Client: The target is a DinB-like domain-containing protein from Sphingobacteriaceae.

Target sequence: MSIKSDKQTLLQSLKFYEEFLKTVNEDVFLTTPPIDGWAYSEVYSHILGANLMSFIALEKCLNKTAEIKTKKPDWRVRLILFLGRFPPGKLKVPDSVADLVKKITKEEASNQLIRIRKKIEELNINFKNFDANYKMKHPRLGYLDAKNWLRFMVIHTRHHEKQIKRIAESFD

Starting nanobody, numbered sequentially: EVQLVESGGGLVQAGGSLRLSCVASGIGANLNFMAWYRQPPGNERDWVATIRSSSTQYADSVKGRFTVSRDNAKNTLYLQMNSLEPEDTATYYCWDVRRSIWGQGTLVTVSS

The two are predicted to dock like this:
């Protein structure tokens, strides 16, 4: 898939989150759903945080302030990136992190959505400085170049749309 | 692929009523998770109503005046709009939430 196509798919996915956010009042946005697990707020916080960190990693690859790694990613990772989706039945990208994802308000989610969308809109699809040897480490997927990071953002953001829809259906 | 086509918009006087329709077509079309939005002139799209398998929800500005419903046999989503106000003037869109597909919109103009 092309950089242009991935950029457009990511923007479309972010637009889904923007429009969906309008359908949920603040109380429901913050409420742990009947199916347990994350509230909408936590899913939004997660995808926004992941997209911001991924965009930073992408920029470091393009600016050549990332690590130099000449090996390609593991073949399983390359297959995920090629197919453009995570394997069925399996989860997910881990949250490695740091702390658990925290709830955010609808206003915070909306503001962060606009922020990351603008960053993606301004992304130059020519990738003039692209060198696949400059990579940033992803906690589960290993070292990824700038094109891999953009592809990951698409896969991850699209993946969580399904989670949002499942949460919505659980309140039925 | 699924397509959505809205209809039923037009000019109506304040206090009047209109019923909008959104016909879904294509293989796999269903109305299990649908929403109505509206875009007032010069403004962003605003959420109006959502219908899921067993529930409906409404924006505060339309609650009690608008009713969303569906007829699965006709693959048609409806928005019954009563007690219309000039502030209801907008292009109305249906949205298939699961597929993230929008219709082309139908214009409603409410004159005072």
């Amino acid at each position: 898939m092309s950089i242009k196509s991935d950029k457009q798919t990511l923007l479309q996915s972010l637009k889904f989150y923007e429009e969906f956010l309008k359908t949920v009042n603040e109380d429901v946005f913050l409420t742990t759903p009947p199916i347990d697990g994350w509230a909408y707020s936590e899913v939004y916080s997660h995808i926004l945080g992941a997209n911001l960190m991924s965009f930073i990693a992408l920029e470091k690859c393009l600016n050549k302030t990332a690590e130099i790694k000449t090996k390609k990613p593991d073949w399983r990772v390359r297959l995920i990136l090629f197919l453009g989706r995570f394997p069925p039945g399996k989860l997910k990208v881990p949250d490695s992190v740091a702390d658990l994802v925290k709830k955010i308000t609808k206003e915070e989610a909306s503001n962060q959505l606009i922020r990351i969308r603008k960053k993606i809109e301004e992304l130059n699809i020519n990738f003039k400085n692209f060198d696949a040897n400059y990579k940033m480490k992803h906690p589960r997927l290993g070292y990824l170049d700038a094109k891999n990071w953009l592809r990951f953002m698409v896969i991850h953001t699209r993946h969580h749309e399904k989670q949002i829809k499942r949460i919505a259906e659980s309140f039925d | 692929e699924v397509q959505l086509v809205e209809s039923g918009g037009g000019l109506v006087q304040a206090g009047g009523s209109l019923r909008l329709s959104c016909v879904a077509s294509g293989i796999g079309a269903n109305l299990n998770f649908m929403a109505w939005y509206r875009q007032p002139p010069g403004n962003e799209r605003d959420w109006v109503a959502t219908i899921r398998s067993s529930s409906t929800q409404y924006a505060d500005s339309v609650k009690g005046r608008f009713t969303v419903s569906r007829d699965n046999a006709k693959n048609t989503l409806y928005l019954q709009m009563n007690s219309l106000e000039p502030e209801d003037t907008a292009t109305y869109y249906c949205w298939d939430v699961r597929r993230s597909i929008w219709g082309q919109g139908t214009l409603v103009t409410v004159s005072s």

Consultant: All structures and binding changes here are computed predictions, not measurements.

Client: The first step puts tyrosine in place of the binder's Arg52 and asparagine in place of Ser53, both CDR2 residues contacting the target's Asp172. Which way does binding move?

Consultant: Sharply downward, the model predicts. No reliable pose emerges, and neither mutation can be blamed individually.

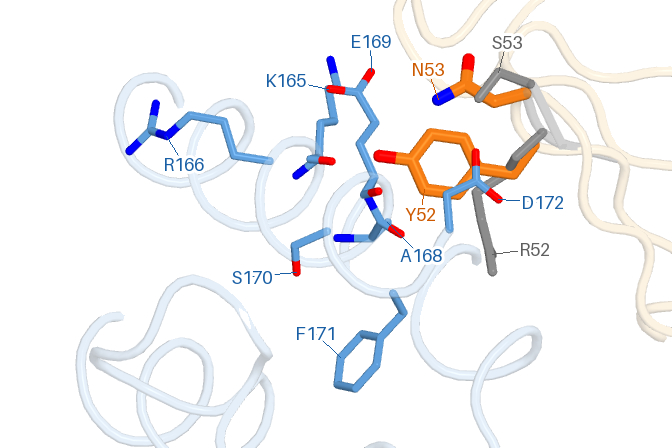
Tyr52 and Asn53 overlaid on the earlier pose near the target's Asp172, with old side chains gray, new ones orange and target residues blue. The close-ups each come from a single predicted structure, whose polar contacts are dashed; only those that persist from model to model count as bonds in the text.

Client: Does glutamine in place of Arg52, alone, help or hurt?

Consultant: It hurts predicted binding badly, leaving the placement uncertain. This version of the binder may need a positive charge near the target's acidic Asp172.

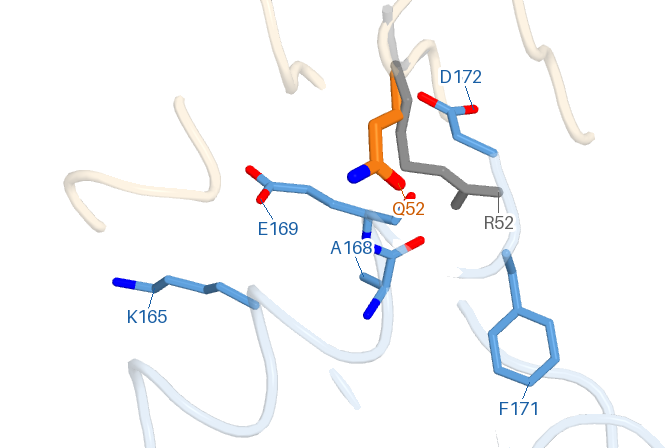
Gln52 overlaid on the earlier pose near the target's Glu169 and Asp172.

Client: CDR2's Ser55 hydrogen-bonds to the target's Asp172. Does asparagine in its place improve on the incumbent, our best design so far?

Consultant: No, predicted binding declines steeply, with no dependable pose. Perhaps the larger amide cannot reproduce serine's bonding geometry.

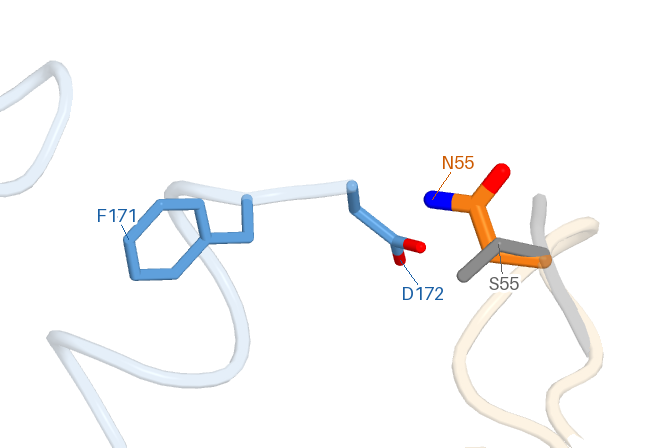
Asn55 overlaid on the earlier pose beside the target's Phe171 and Asp172.

Client: How would binding shift with arginine in place of CDR1's Asn32, which has no stable target contact?

Consultant: It would probably strengthen, and this becomes the incumbent. Arg32 forms no lasting contact either, so contacts don't explain the gain.

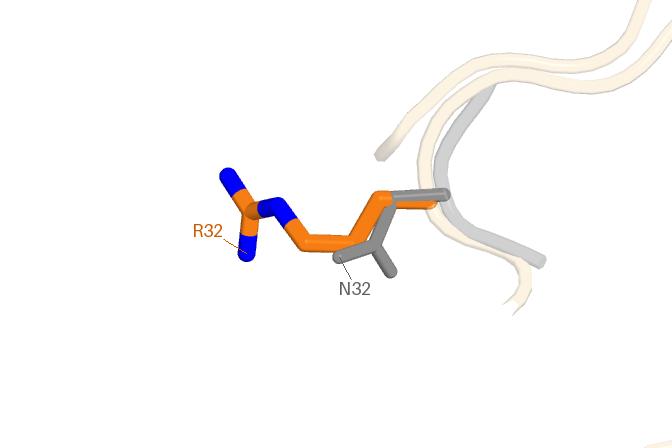
Arginine in place of Asn32, with no target residue close enough to draw.

Client: CDR1's Phe33 rests against the target's Phe20 and Ala168. Where does tyrosine in its place take binding?

Consultant: Far downward in the prediction, with no credible pose. The added hydroxyl may lack a partner in this version's interface.

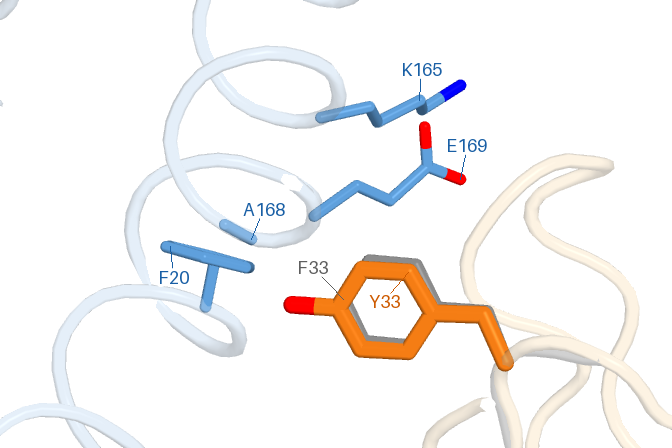
Tyr33 overlaid on the earlier pose near the target's Phe20 and Ala168.

Client: Next come tyrosine in place of CDR2's Gln57, which grazes the target's Thr23, and leucine in place of CDR3's Arg98, which salt-bridges the target's Glu169 and backbone-bonds to its Lys165. Help or harm?

Consultant: They are predicted to help, and both carry forward. Tyr57 lies against the target's Asn25, while Leu98 keeps the backbone bond and nestles against Lys165 and Glu169. Added packing plausibly outweighs losing the salt bridge and binder Ser55's hydrogen bond, though neither mutation earns separate credit.

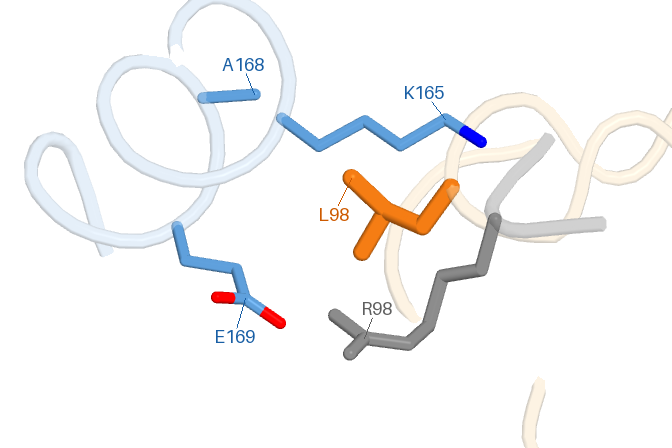
Leucine in place of Arg98, beside the target's Lys165, Ala168 and Glu169.

Client: Does binding improve with asparagine in place of Ser53, hydrogen-bonded to the target's Asp172, and serine in place of that Leu98?

Consultant: No, predicted binding falls steeply, and no convincing pose remains. Serine probably forfeits leucine's packing, but Asn53 could also be responsible.

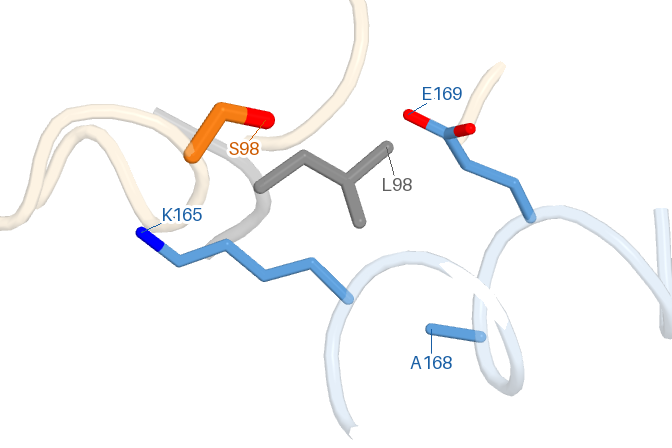
Serine in place of Leu98, near the target's Lys165 and Glu169.

Client: CDR2's Thr50 touches the target's Thr23 and hydrogen-bonds to its backbone, while Tyr57 meets the target's Asn25. What about serine in place of Thr50 and phenylalanine in place of Tyr57?

Consultant: Binding would likely weaken greatly. Ser50 keeps the bond but loses the packing, Phe57 only brushes Asn25, and binder Arg52 loses a salt bridge to the target's Asp172. Removing a methyl and a hydroxyl may loosen the fit.

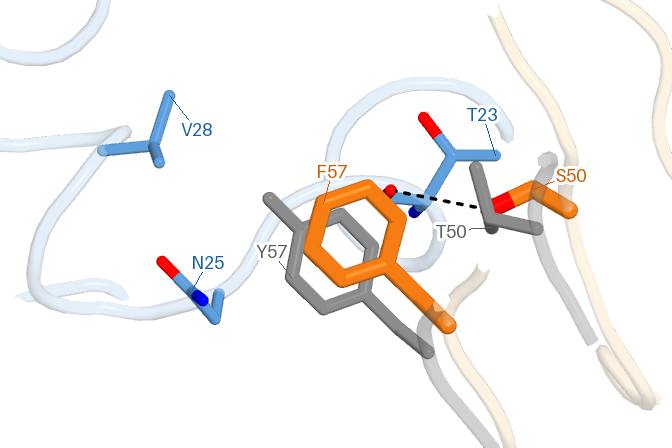
Ser50 and Phe57 near the target's Thr23, Asn25 and Val28.

Client: CDR3's Trp95 covers the target's Phe16, Glu19, Phe20 and Thr23. Which way does leucine in its place move binding?

Consultant: A long way down, by prediction. Leu95 holds no steady contact, and binder Tyr37 loses contacts with Glu19 and Thr23. Leucine seems too small to span this helix face.

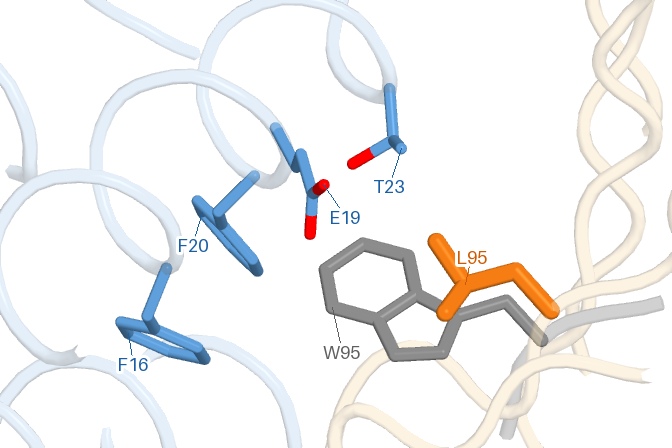
Leucine in place of Trp95, facing the target's Phe16, Glu19, Phe20 and Thr23.

Client: Phe33 now contacts the target's Phe20, Thr23 and Ala168, and CDR3's Arg99 skims its Lys165. Does lysine in place of each help or hurt?

Consultant: It hurts considerably in the model. Lys33 retains only Ala168, Lys99 has no stable contact, and binder Arg52 and Leu98 lose polar bonds. A charged chain probably suits this largely nonpolar patch poorly, though the mutations aren't separated.

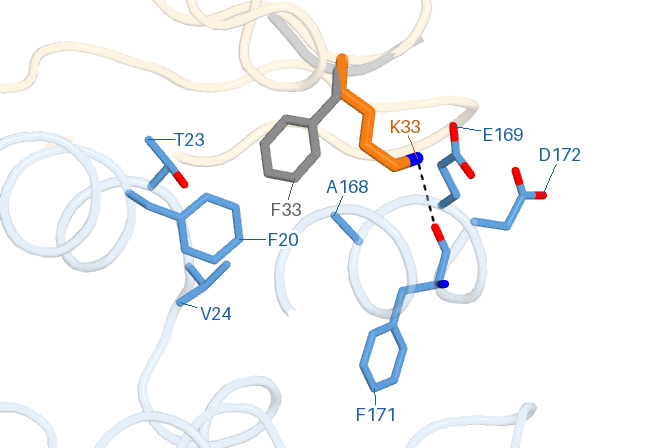
Lysine in place of Phe33, near the target's Phe20, Thr23 and Ala168.

Client: Take tyrosine in place of that Phe33, with glutamine in place of Arg52, which now bonds to the target's Ala168 backbone and salt-bridges its Asp172. Is binding better than the incumbent's?

Consultant: Yes, predicted binding improves, giving a new incumbent. Tyr33 keeps the ring's contacts and hydrogen-bonds to the target's Thr23, while Gln52 retains the backbone bond. Binder Arg45 and Asp46 gain salt bridges to the target's Glu19 and Lys22. Each mutation alone hurt an earlier design, so their pairing or the intervening changes probably matter.

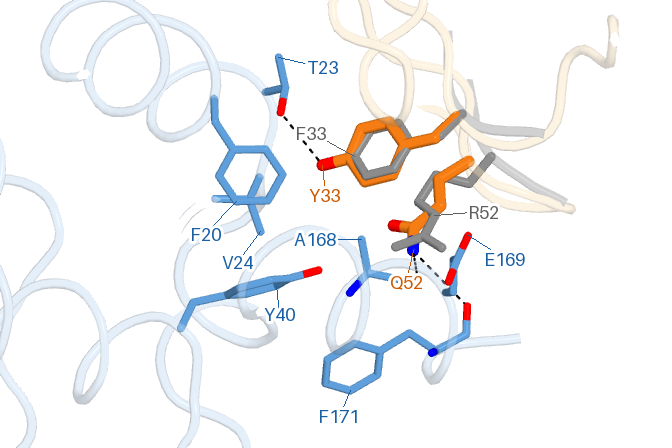
Tyr33 and Gln52 near the target's Phe20, Thr23 and Ala168.

Client: In CDR1, Arg32 now hydrogen-bonds to the target's Glu169 backbone, and Ala35 lightly touches its Thr23. How would binding respond to tyrosine in place of Arg32 and serine in place of Ala35?

Consultant: It would likely weaken a great deal. Tyr32 bonds to the target's Phe171 backbone instead, and Ser35 adds no contact. Binder Asp46 loses its salt bridge and Thr50 its hydrogen bond, suggesting a wider disturbance.

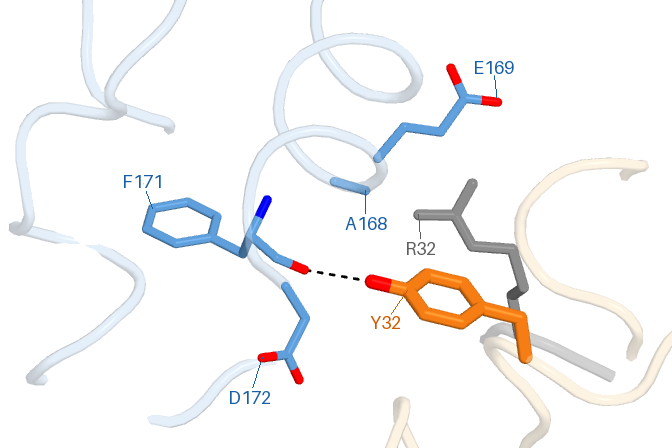
Tyrosine in place of Arg32, near the target's Glu169 and Phe171.

Client: Ser53 still bonds to the target's Asp172, and Leu98 sits against its Lys165 and Glu169. Where does binding go with arginine in place of Ser53 and phenylalanine in place of Leu98?

Consultant: Downward, the model says. Phe98 additionally reaches the target's Ala168, but Arg53 touches Asp172 without bonding, and binder Arg45 and Asp46 lose their salt bridges. The extra bulk may shift the binder.

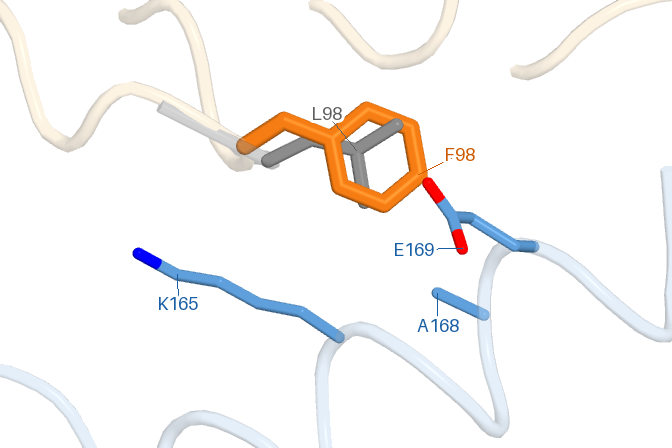
Phenylalanine in place of Leu98, beside the target's Lys165, Ala168 and Glu169.

Client: Does phenylalanine in place of Leu98 help or hurt alongside serine in place of Thr50, the neighbor of the target's Thr23?

Consultant: The pair is predicted to hurt. Phe98 spreads across the target's Phe16, Phe20, Ile164, Lys165 and Ala168, but Ser50 hardly reaches Thr23, and binder Tyr33 loses its Phe20 contact and Thr23 bond. The new ring may compete with Tyr33 for room.

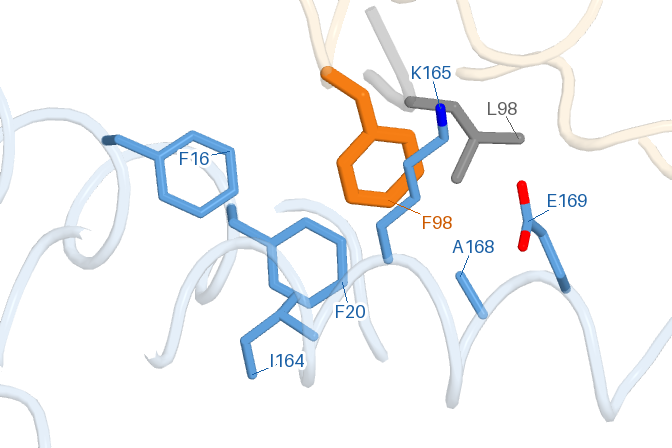
Phenylalanine in place of Leu98, near the target's Phe16, Phe20 and Ile164.

Client: Tyr33 and CDR3's Val97 both touch the target's Phe20. Does binding improve with tryptophan in place of Tyr33 and glycine in place of Val97?

Consultant: No, predicted binding drops heavily. Trp33 preserves tyrosine's contacts and adds the target's Val24, but Gly97 only grazes the surface. Lost valine packing or a floppier loop could be responsible.

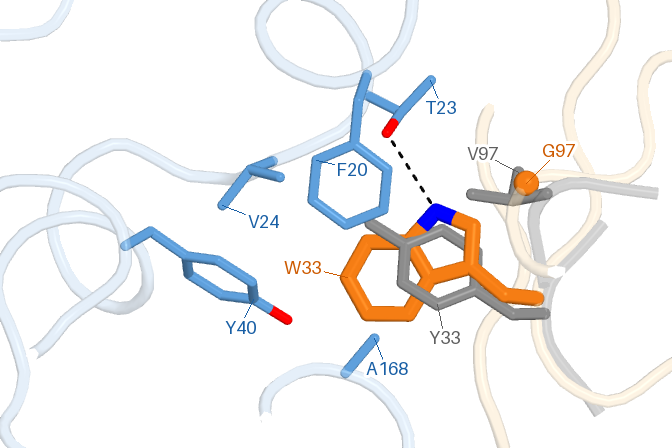
Trp33 and Gly97 near the target's Phe20, Thr23 and Val24.

Client: What happens with leucine in place of both Trp95 and Val97, which share the target's Phe20?

Consultant: Binding would probably weaken drastically, and no trustworthy pose appears. Enlarging residue 97 apparently cannot make up for the missing tryptophan.

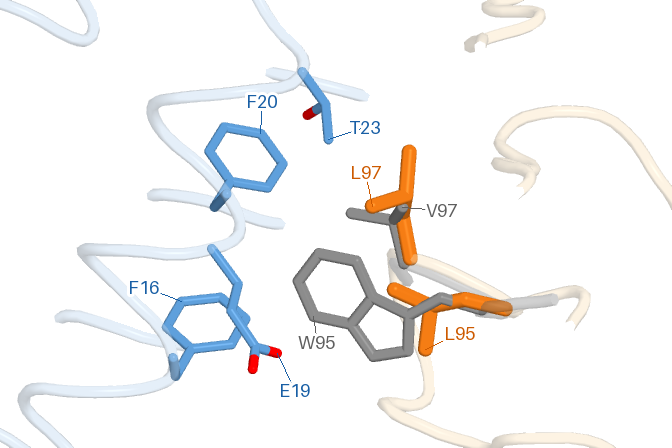
Leu95 and Leu97 near the target's Phe16, Glu19 and Phe20.

Client: Which way does binding move with phenylalanine in place of Tyr57, against the target's Asn25, and asparagine in place of CDR3's Ser100, hydrogen-bonded to its Lys165?

Consultant: Predicted binding stays about level, so the incumbent stands. Phe57 still meets Asn25, and Asn100 trades the bond for contact with the target's Phe16. Tyrosine's hydroxyl looks dispensable here, hinting that Ser50 drove the earlier loss with Phe57.

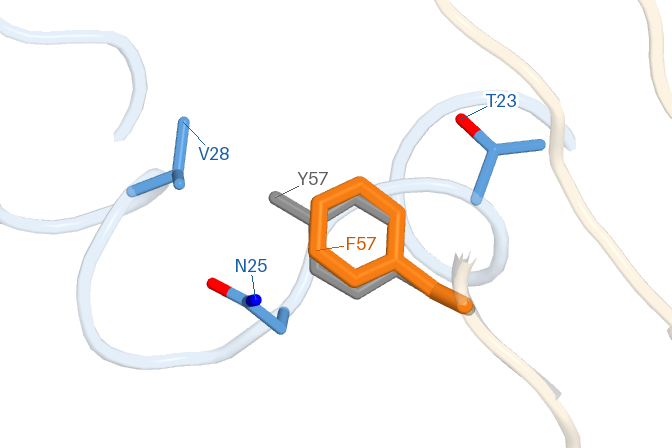
Phenylalanine in place of Tyr57, near the target's Thr23, Asn25 and Val28.

Client: Which design is best overall?

Consultant: The one carrying Arg32, Tyr33, Gln52, Tyr57 and Leu98. It has a confidently modelled interface and far better predicted binding than the start.

Its sequence: EVQLVESGGGLVQAGGSLRLSCVASGIGANLRYMAWYRQPPGNERDWVATIQSSSTYYADSVKGRFTVSRDNAKNTLYLQMNSLEPEDTATYYCWDVLRSIWGQGTLVTVSS

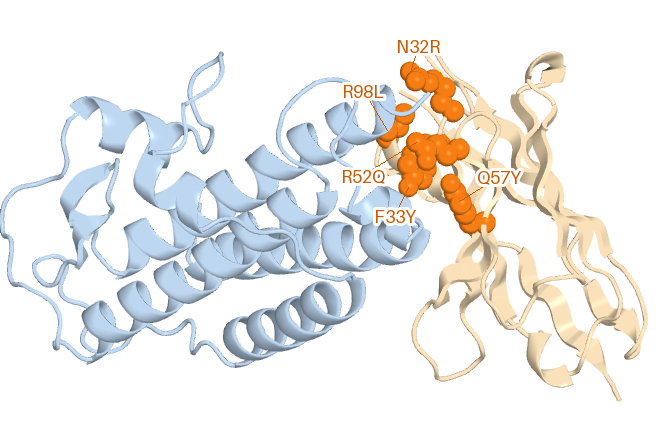
The final complex, with the target pale blue, the binder pale orange and side chains differing from the start as orange spheres.

Client: What does this target want from a binder?

Consultant: The predictions favor broad packing over the target's Phe16, Glu19, Phe20 and Thr23. Binder Trp95 has the clearest support, with Val97 alongside and an aromatic ring at 33 reaching the target's Ala168. Tyr33 is favored with Gln52, in the later design.

Around that center, they favor an aromatic at binder position 57 against the target's Asn25, and leucine at 98 against its Lys165 and Glu169. Binder Thr50, Ser53 and Arg32 hydrogen-bond to the target's Thr23, Asp172 and Glu169 respectively, while framework Arg45 and Asp46 complement its Glu19 and Lys22.

They argue against shrinking binder Trp95. Designs with Ser50, Gly97, Lys33, Phe98, Ser98 or a larger residue at 53 also fare worse, though always with another mutation present. Extra contact at one position is no guarantee of better predicted binding, and a mutation's effect can depend on the rest of the design.